Side-chain swaps in a minibinder for a Streptomyces RICIN domain-containing protein

The target was a RICIN domain-containing protein from Streptomyces, possibly a single domain of it: MSDTSDADTKTSSDKVVADSKDGTVAGRTLTGLQSGKCLSGGSAGALLTIRTCDGAADQRWDFRPDGTARSLGLCMDLVGASKDNGTAIRVAACTGAAAQQFHLNATEDLVAQYAAKCVDVYDRRSADGTRAVLWPCTGAANQTWTRQ

The starting design was an 85-residue minibinder: QREEEERRLEQDLRYLFLMMQNVLEDLRDANGGEAARAIRRYLRKFLRLMRAAGKVSAELRRRARRIYRRILRRVREFERRRRRR

Backbone model:
């Protein structure tokens, strides 16, 4: 009811839970084993990177029953629906597309099911701003994610 | 409870087996050192899951051991094919 009179369409706060009454943002952090840093999204279209864990909402990931991984209401997404090694990973509006299916498995691989490949911190780097890209699963620490 | 934990671990083991098949396919053209390291990491991770499965039930441990043997068979076949190339 309270949403009908405040038709401010410039913010996307209606789609995120940042203004929830309890102040809780949905989801948990994904900390890279090698870097100790958090997988980070952003606004729509933002490429995923690692960044020092700072509690920000764009570092929280909600794995949904429909197979999507969501941050601020946006879905983890393979850019261009590509399966190629090195494909950029972004957050985007949730569409139901197969390129938005991501699964964190029991061996802590973050798997992009569409490509049967893993979310990989580029070139094993640990610096803030290092991109996460699609890469064959290797089991290495730069592809290992602890949910916290 | 116990049954739900067992179901979850069983699902995890099936996913790991499927993932290993994809990993071996992707490693077909990798150099031997890269392939060997990835295989070793995943075998260690599988052994960890197998030990966890054994703490839940003896039946789940037996299922995990069967999957592990199938993974080892696939790894041996992969190694043979790479030598013939």
């Amino acid at each position: 009811m309270s949403d009908t009179s405040d038709a401010d369409t410039k913010t996307s706060s209606d789609k995120v839970v940042a203004d929830s009454k309890d102040g809780t943002v949905a989801g948990r952090t994904l900390t890279g084993l090698q870097s100790g840093k958090c997988l980070s999204g952003g606004s729509a279209g933002a490429l995923l990177t690692i960044r020092t864990c700072d509690g920000a909402a764009d570092q929280r990931w909600d794995f949904r029953p429909d197979g999507t991984a969501r941050s601020l209401g946006l879905c983890m997404d393979l850019v261009g629906a590509s399966k190629d090694n090195g494909t950029a990973i972004r957050v985007a509006a949730c569409t139901g597309a197969a390129a938005q299916q991501f699964h964190l498995n029991a061996t802590e691989d973050l798997v992009a099911q569409y490509a049967a490949k893993c979310v990989d911190v580029y070139d094993r780097r640990s610096a803030d701003g290092t991109r996460a890209v699609l890469w064959p699963c290797t089991g290495a620490a730069n592809q290992t994610w602890t949910r916290q | 409870q116990r049954e739900e934990e067992e179901r979850r671990l069983e699902q995890d083991l099936r996913y790991l087996f499927l993932m290993m098949q994809n990993v071996l396919e992707d490693l077909r053209d990798a150099n031997g050192g890269e392939a060997a390291r990835a295989i070793r990491r995943y075998l260690r991770k599988f052994l960890r899951l197998m030990r966890a499965a054994g703490k839940v039930s003896a039946e789940l441990r037996r299922r995990a051991r069967r999957i592990y043997r199938r993974i080892l068979r696939r790894v041996r076949e992969f190694e043979r094919r790479r030598r013939r190339r």

All structures and outcomes here were predicted by computer, and none was tested in the laboratory.

The first mutant carried D26->W in the binder's first helix, where the aspartate rested against target P136. Predicted affinity was essentially unchanged, and the starting design remained the baseline. The tryptophan touched target K117 as well as P136, but the extra contact brought no evident benefit.

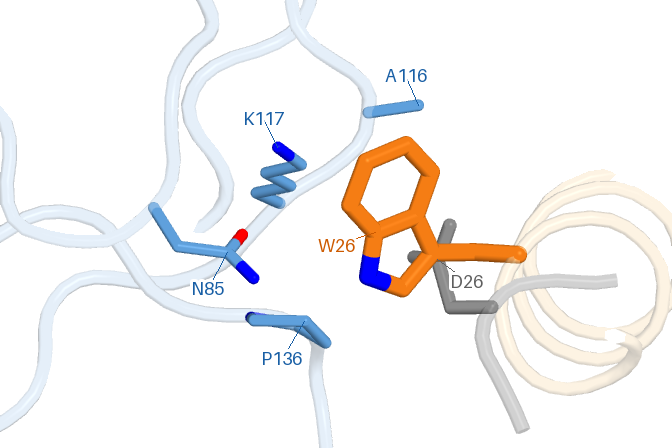
D26->W, with the old side chain in gray, the new one in orange and target N85, A116, K117 and P136 in blue. In every panel, a dashed line is a polar contact in that particular model; the text follows the consensus of the predictions, so the two can differ.

Next came Q11->L and Y15->L, also in the first helix. Q11 had no consistent partner, and Y15 lay against target H103. The modelled interaction got stronger, and this mutant became the baseline. Both leucines contacted target H103 and Q113, and L15 also reached target V111. Further along, binder L18 met target A116, and binder N22 gained hydrogen bonds to the backbone of target A115 and A116. The leucines, one helical turn apart, probably formed a compact nonpolar surface that seated the helix better, though their contributions could not be separated.

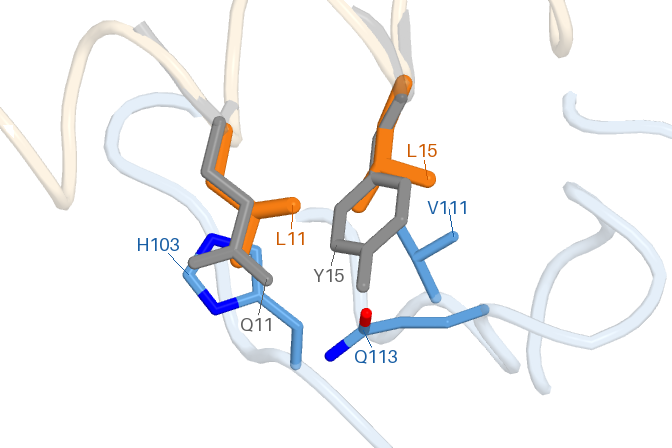
Q11->L and Y15->L beside target H103, V111 and Q113, with the old binder overlaid on the new pose.

D12->F was paired with L27->F. Binder D12 hydrogen-bonded to target H103 and the backbone of A106 and touched N105, while binder L27 leaned on target P136. The calculation strongly disfavored the pair and gave no reliable binding pose. Phenylalanine cannot replace the aspartate's hydrogen bonds, and either ring may have been too bulky.

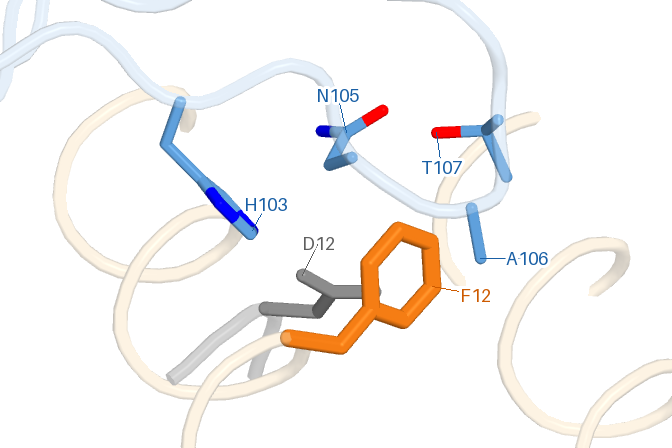
D12->F, placed on the baseline pose, near target H103, N105, A106 and T107.

Another mutant combined D12->R, at the same hydrogen-bonding position, with R41->N in the second helix. R41 bonded to the backbone of target T138 and lay across G139 and A140. Predicted affinity decreased sharply. The binder shifted, with R12 touching only target A106, although N41 retained the T138 bond. Binder L11 and L15 both left target H103, and new contacts from binder L16 and K45 did not compensate. Losing the aspartate may have unseated the first helix, but neither swap was tested alone.

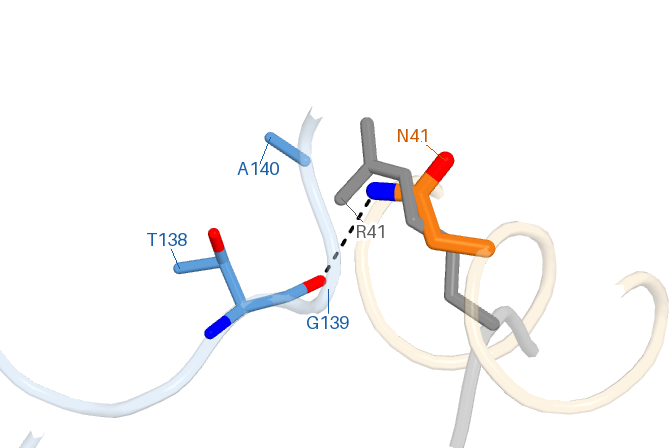
R41->N beside target T138, G139 and A140.

Y42->A was tried by itself. This second-helix tyrosine covered target D109 and C137 through G139, hydrogen-bonding to D109 and the G139 backbone. The mutant was expected to be a weaker binder. Alanine made no lasting contact and the binder adopted a different pose, suggesting that the large ring helped position it against the target loop.

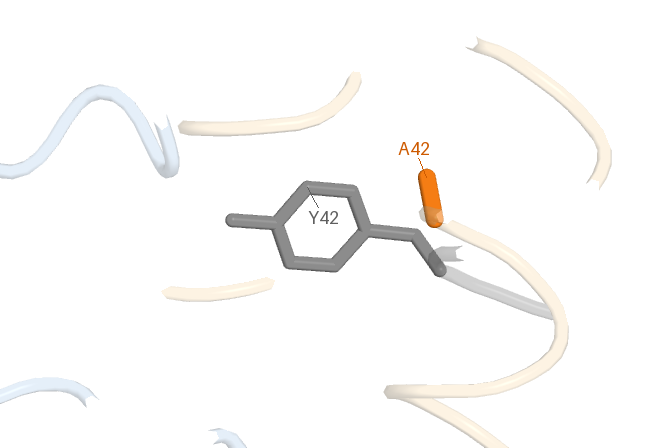
Y42->A, with the old binder overlaid on the new pose and no target residue near enough to draw.

A38->S and R41->G both altered the stretch facing that loop, where binder A38 touched target T138 and binder R41 spanned T138 through A140. The modelled interaction became much weaker, and no dependable pose emerged. Serine and especially glycine support a helix less well than the residues they replaced, so this segment may have loosened.

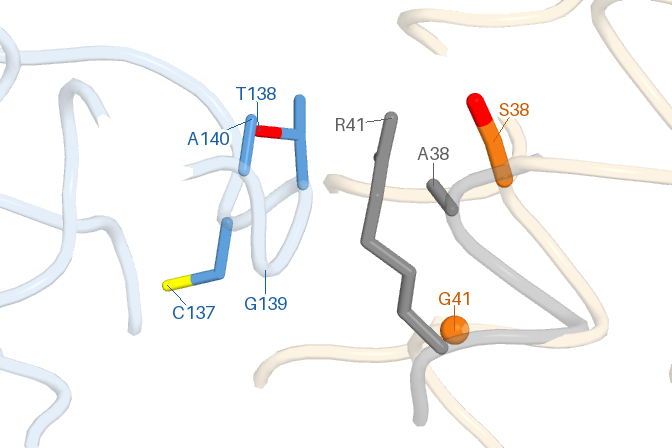
A38->S and R41->G, placed on the baseline pose, near target C137 through A140.

The next pair was E34->Q and L49->E in the second helix. E34 formed a salt bridge with target R124, and L49 sat against target T107. Together the swaps were expected to reduce affinity. Q34 only grazed target R124 and T138, E49 found no steady partner, and binder R41 lost target A140. The missing charge pair or the replacement of a nonpolar contact with an acid could each have contributed.

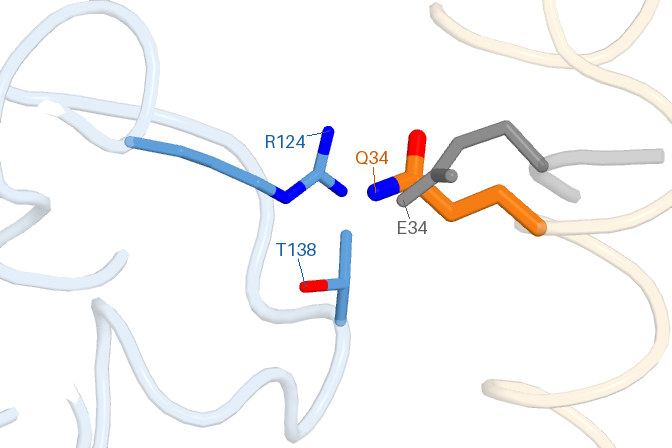
E34->Q beside target R124 and T138.

R41->G was then tested alone, removing the side chain that lay along target T138 through A140. Predicted affinity fell steeply. Glycine held no stable contact and the pose shifted, so that distant binder L11 and L15 lost target H103 and binder D12 lost its bond to the target A106 backbone. A more flexible second helix could explain such widespread disruption.

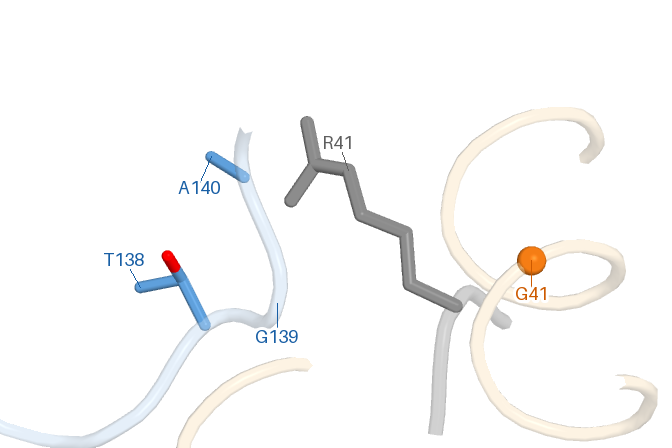
R41->G beside target T138, G139 and A140.

D12->M and R41->Q replaced the aspartate bonded to target H103 and A106 and the arginine bonded to target T138. This was expected to be a far weaker binder, and it could not be placed with confidence. Methionine is a poor substitute for a carboxylate in hydrogen bonding, which offered one explanation, although the glutamine's share was unknown.

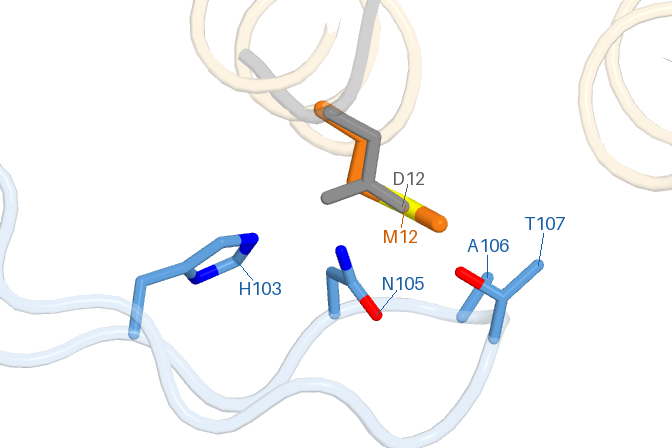
D12->M, placed on the baseline pose, near target H103, N105, A106 and T107.

D26->W was then made on the baseline containing L11 and L15. Here the aspartate touched target P136 and formed a salt bridge with target K117. Predicted affinity increased, and the swap was carried forward. W26 lay against target W135, P136 and T138, while binder V23 gained target C137 and T138. This apparently outweighed the loss of the K117 salt bridge and of the binder's E34, A38 and Y42 links to target R124, T138 and D109, respectively (for Y42, the hydrogen bond). The earlier leucines may have positioned the helix so that the ring could reach W135, which it had missed in the first mutant.

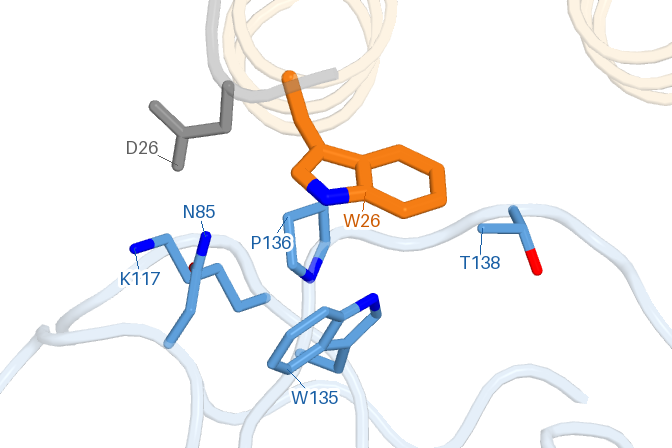
D26->W among target K117, W135, P136 and T138.

R41->S came with L49->Q, changing the binder's contacts with target T138 through A140 and with target T107. The calculation disfavored this mutant. Neither new residue engaged the target consistently, and the binder shifted. Its L11 lost target H103 and Q113 and its D12 lost the H103 bond, while its L72 and E79 reached target T138 and R124. Losing the leucine beside T107 was a plausible cause, but an unproven one.

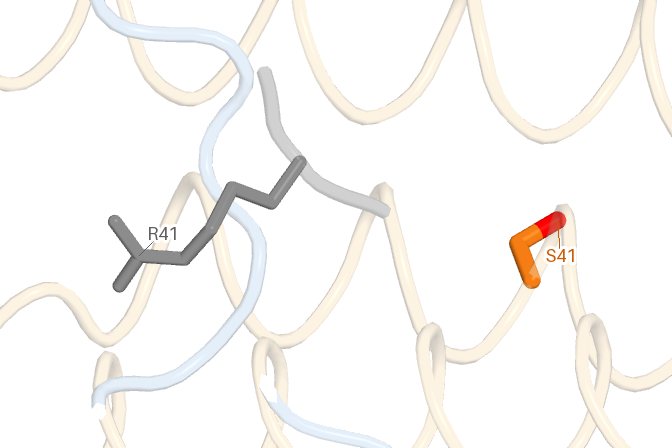
R41->S, with the old binder overlaid on the new pose and no target residue near enough to draw.

D12->L and W26->I changed widely separated parts of the first helix, the aspartate bonded to target H103 and A106 and the ring against target W135, P136 and T138. Predicted affinity dropped greatly, with no trustworthy pose. Leucine offers no side-chain hydrogen bonds and isoleucine has less surface than tryptophan, so both attachments may have suffered.

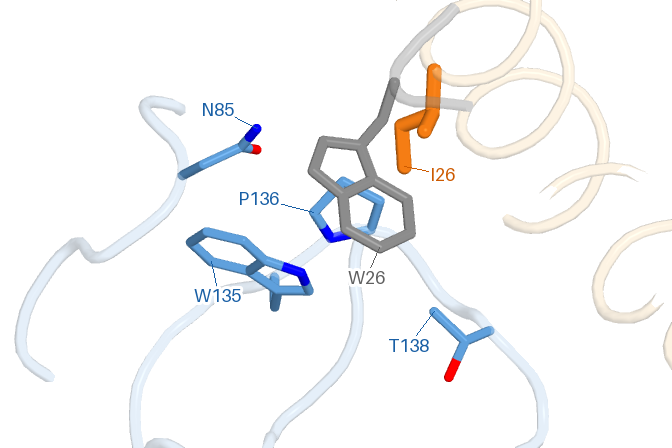
W26->I, placed on the baseline pose, near target W135, P136 and T138.

The single swap L11->Y replaced a leucine that contacted target H103 and Q113. The modelled interaction got much weaker. Tyrosine retained only H103, and binder M19 lost target A116. The larger, stiffer side chain probably fitted this site poorly and disturbed the packing further along the helix.

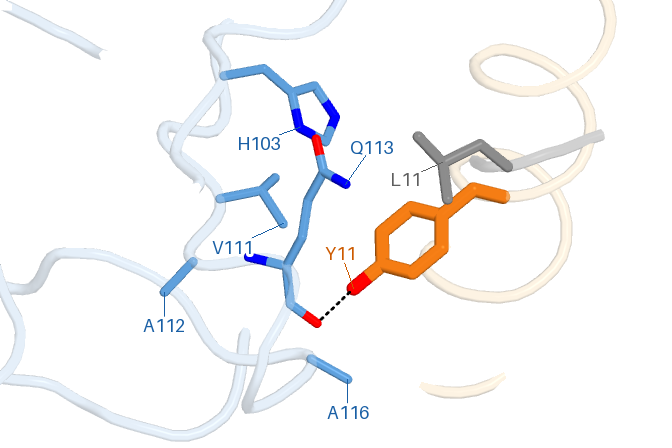
L11->Y among target H103, V111, Q113 and A116.

R41->S was next paired with R48->Q. Binder R41 lay along target T138 through A140, and binder R48 touched target T107. This mutant was favored by the calculation and became the baseline. S41 only brushed target T138 and G139, Q48 only brushed target A106 and T107, and binder K45 lost its bond to the T107 backbone. These contacts did not explain the gain. Removing positive charge from an arginine-rich binder may have helped, but neither swap could be credited alone. Arginine was evidently dispensable at position 41, which cast more suspicion on L49->Q in the earlier serine mutant.

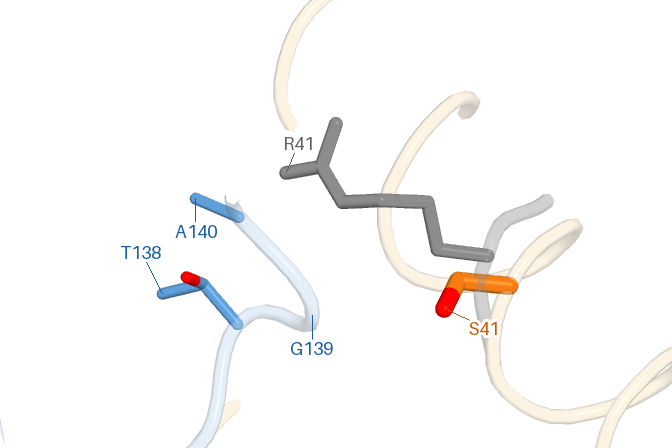
R41->S beside target T138, G139 and A140.

L15->Q and L18->M followed. Binder L15 nestled against target H103, V111 and Q113, whereas binder L18 made only marginal contact with target A116. The pair was expected to reduce affinity greatly. Q15 hydrogen-bonded to Q113 but gave up the leucine's packing, and M18 had no persistent contact. Binder M19 and N22 also lost their packing against target A116 and K117, respectively. The hydrogen bond was probably a poor exchange for nonpolar coverage, although M18 may have added to the loss.

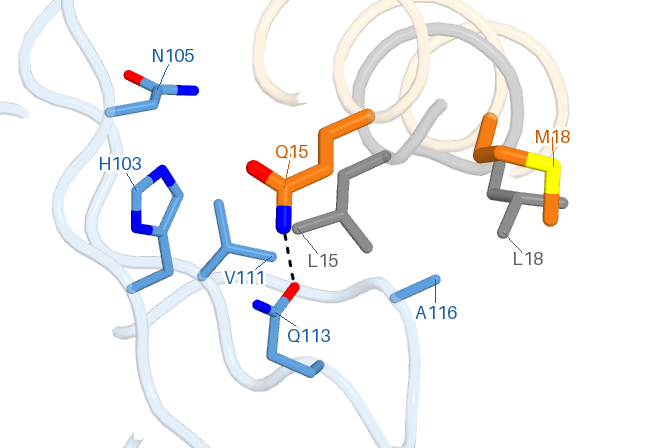
L15->Q and L18->M near target H103, V111, Q113 and A116.

A52->I enlarged a second-helix residue that had no regular contact with the target. Predicted affinity decreased. Isoleucine just reached target A106 and binder K45 regained its bond to target T107, but binder V23 lost target T138 and binder Y42 lost a bond to the target C137 backbone. The added bulk may have nudged the binder away from that loop.

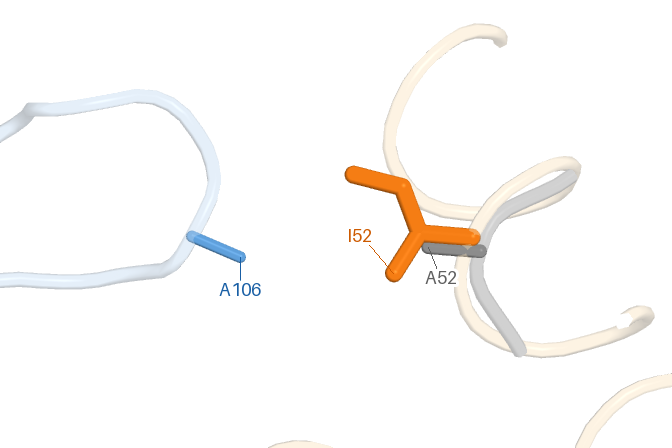
A52->I beside target A106, with the old binder overlaid on the new pose.

W26->Y exchanged the aromatic residue resting on target W135 and P136. The modelled interaction stayed about as strong, and the baseline kept its tryptophan. Tyrosine preserved both contacts and added a hydrogen bond to W135, suggesting that a flat ring mattered more than its exact identity.

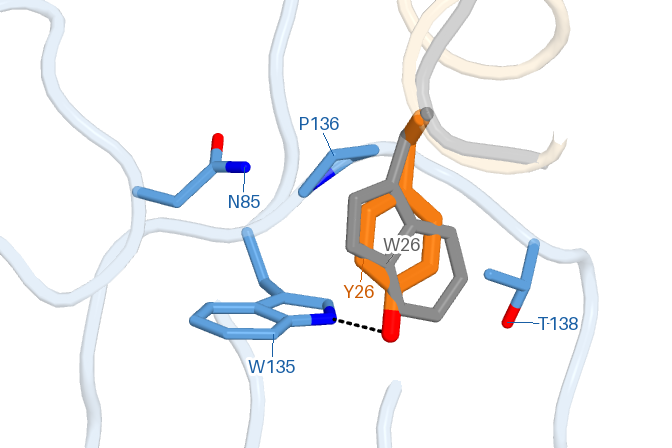
W26->Y among target N85, W135, P136 and T138.

V23->L was combined with Y42->A. Binder V23 fitted against target P136 through T138, and binder Y42 touched target C137 and bonded to its backbone. The calculation heavily disfavored the mutant and found no convincing pose. Y42->A had already lowered predicted affinity on an earlier baseline, and the longer leucine may have compounded this by crowding the loop.

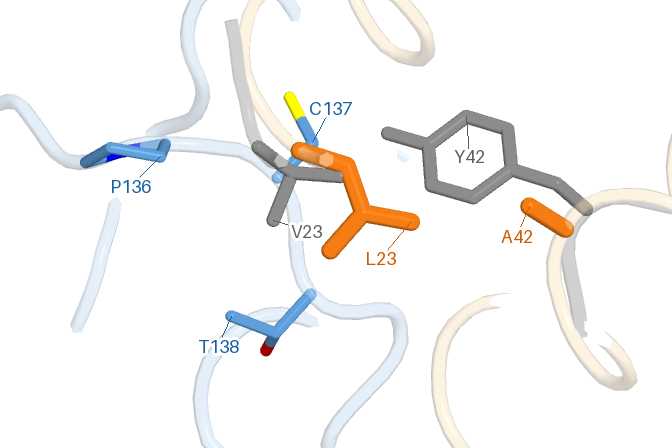
V23->L and Y42->A, placed on the baseline pose, near target P136, C137 and T138.

S41->G removed a side chain that only skimmed target T138 and G139. The result was expected to be a much weaker binder, and its pose was too uncertain to interpret. With so little contact to lose, the likelier cause was glycine's flexibility within the helix, consistent with the earlier glycine mutants.

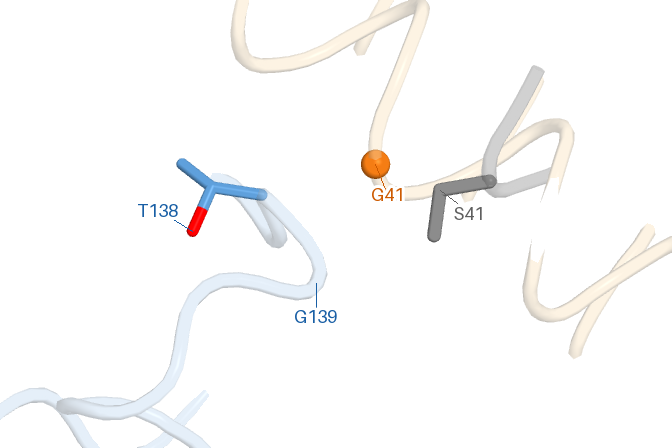
S41->G beside target T138 and G139.

The best design carried Q11->L, Y15->L, D26->W, R41->S and R48->Q. It had a confidently modelled interface and was expected to be a far stronger binder than the start.

Its sequence was: QREEEERRLELDLRLLFLMMQNVLEWLRDANGGEAARAIRSYLRKFLQLMRAAGKVSAELRRRARRIYRRILRRVREFERRRRRR

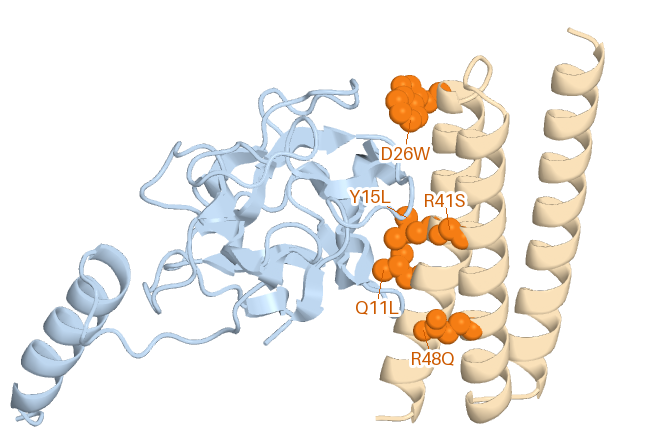
The final complex, with the target in pale blue, the binder in pale orange and the changed side chains as orange spheres.

On the binder's first helix, the predictions favored leucines at 11 and 15 against target H103, V111 and Q113, and an aromatic ring at 26, tryptophan or tyrosine, against target W135 and P136. D12 hydrogen-bonded to target H103 and A106, and every mutant replacing it was strongly disfavored, though each carried another swap. Between these sites, binder M19 covered target D109, V111, A116 and C137, binder N22 bonded to the backbone of target A115 and A116, and binder V23 met target P136 through T138. None of these was varied alone.

On the second helix, the predictions favored keeping the large Y42 against target C137 and, less certainly, the nonpolar L49 against target T107. Binder K45, never varied, supplied a salt bridge to target D109. Serine at 41 and glutamine at 48 were favored together despite making little contact. The calculations argued against glycine at 41, tyrosine at 11, alanine at 42 and isoleucine at 52 and, on the evidence of paired swaps only, against losing the aspartate at 12 or putting polar side chains at 15 or 49.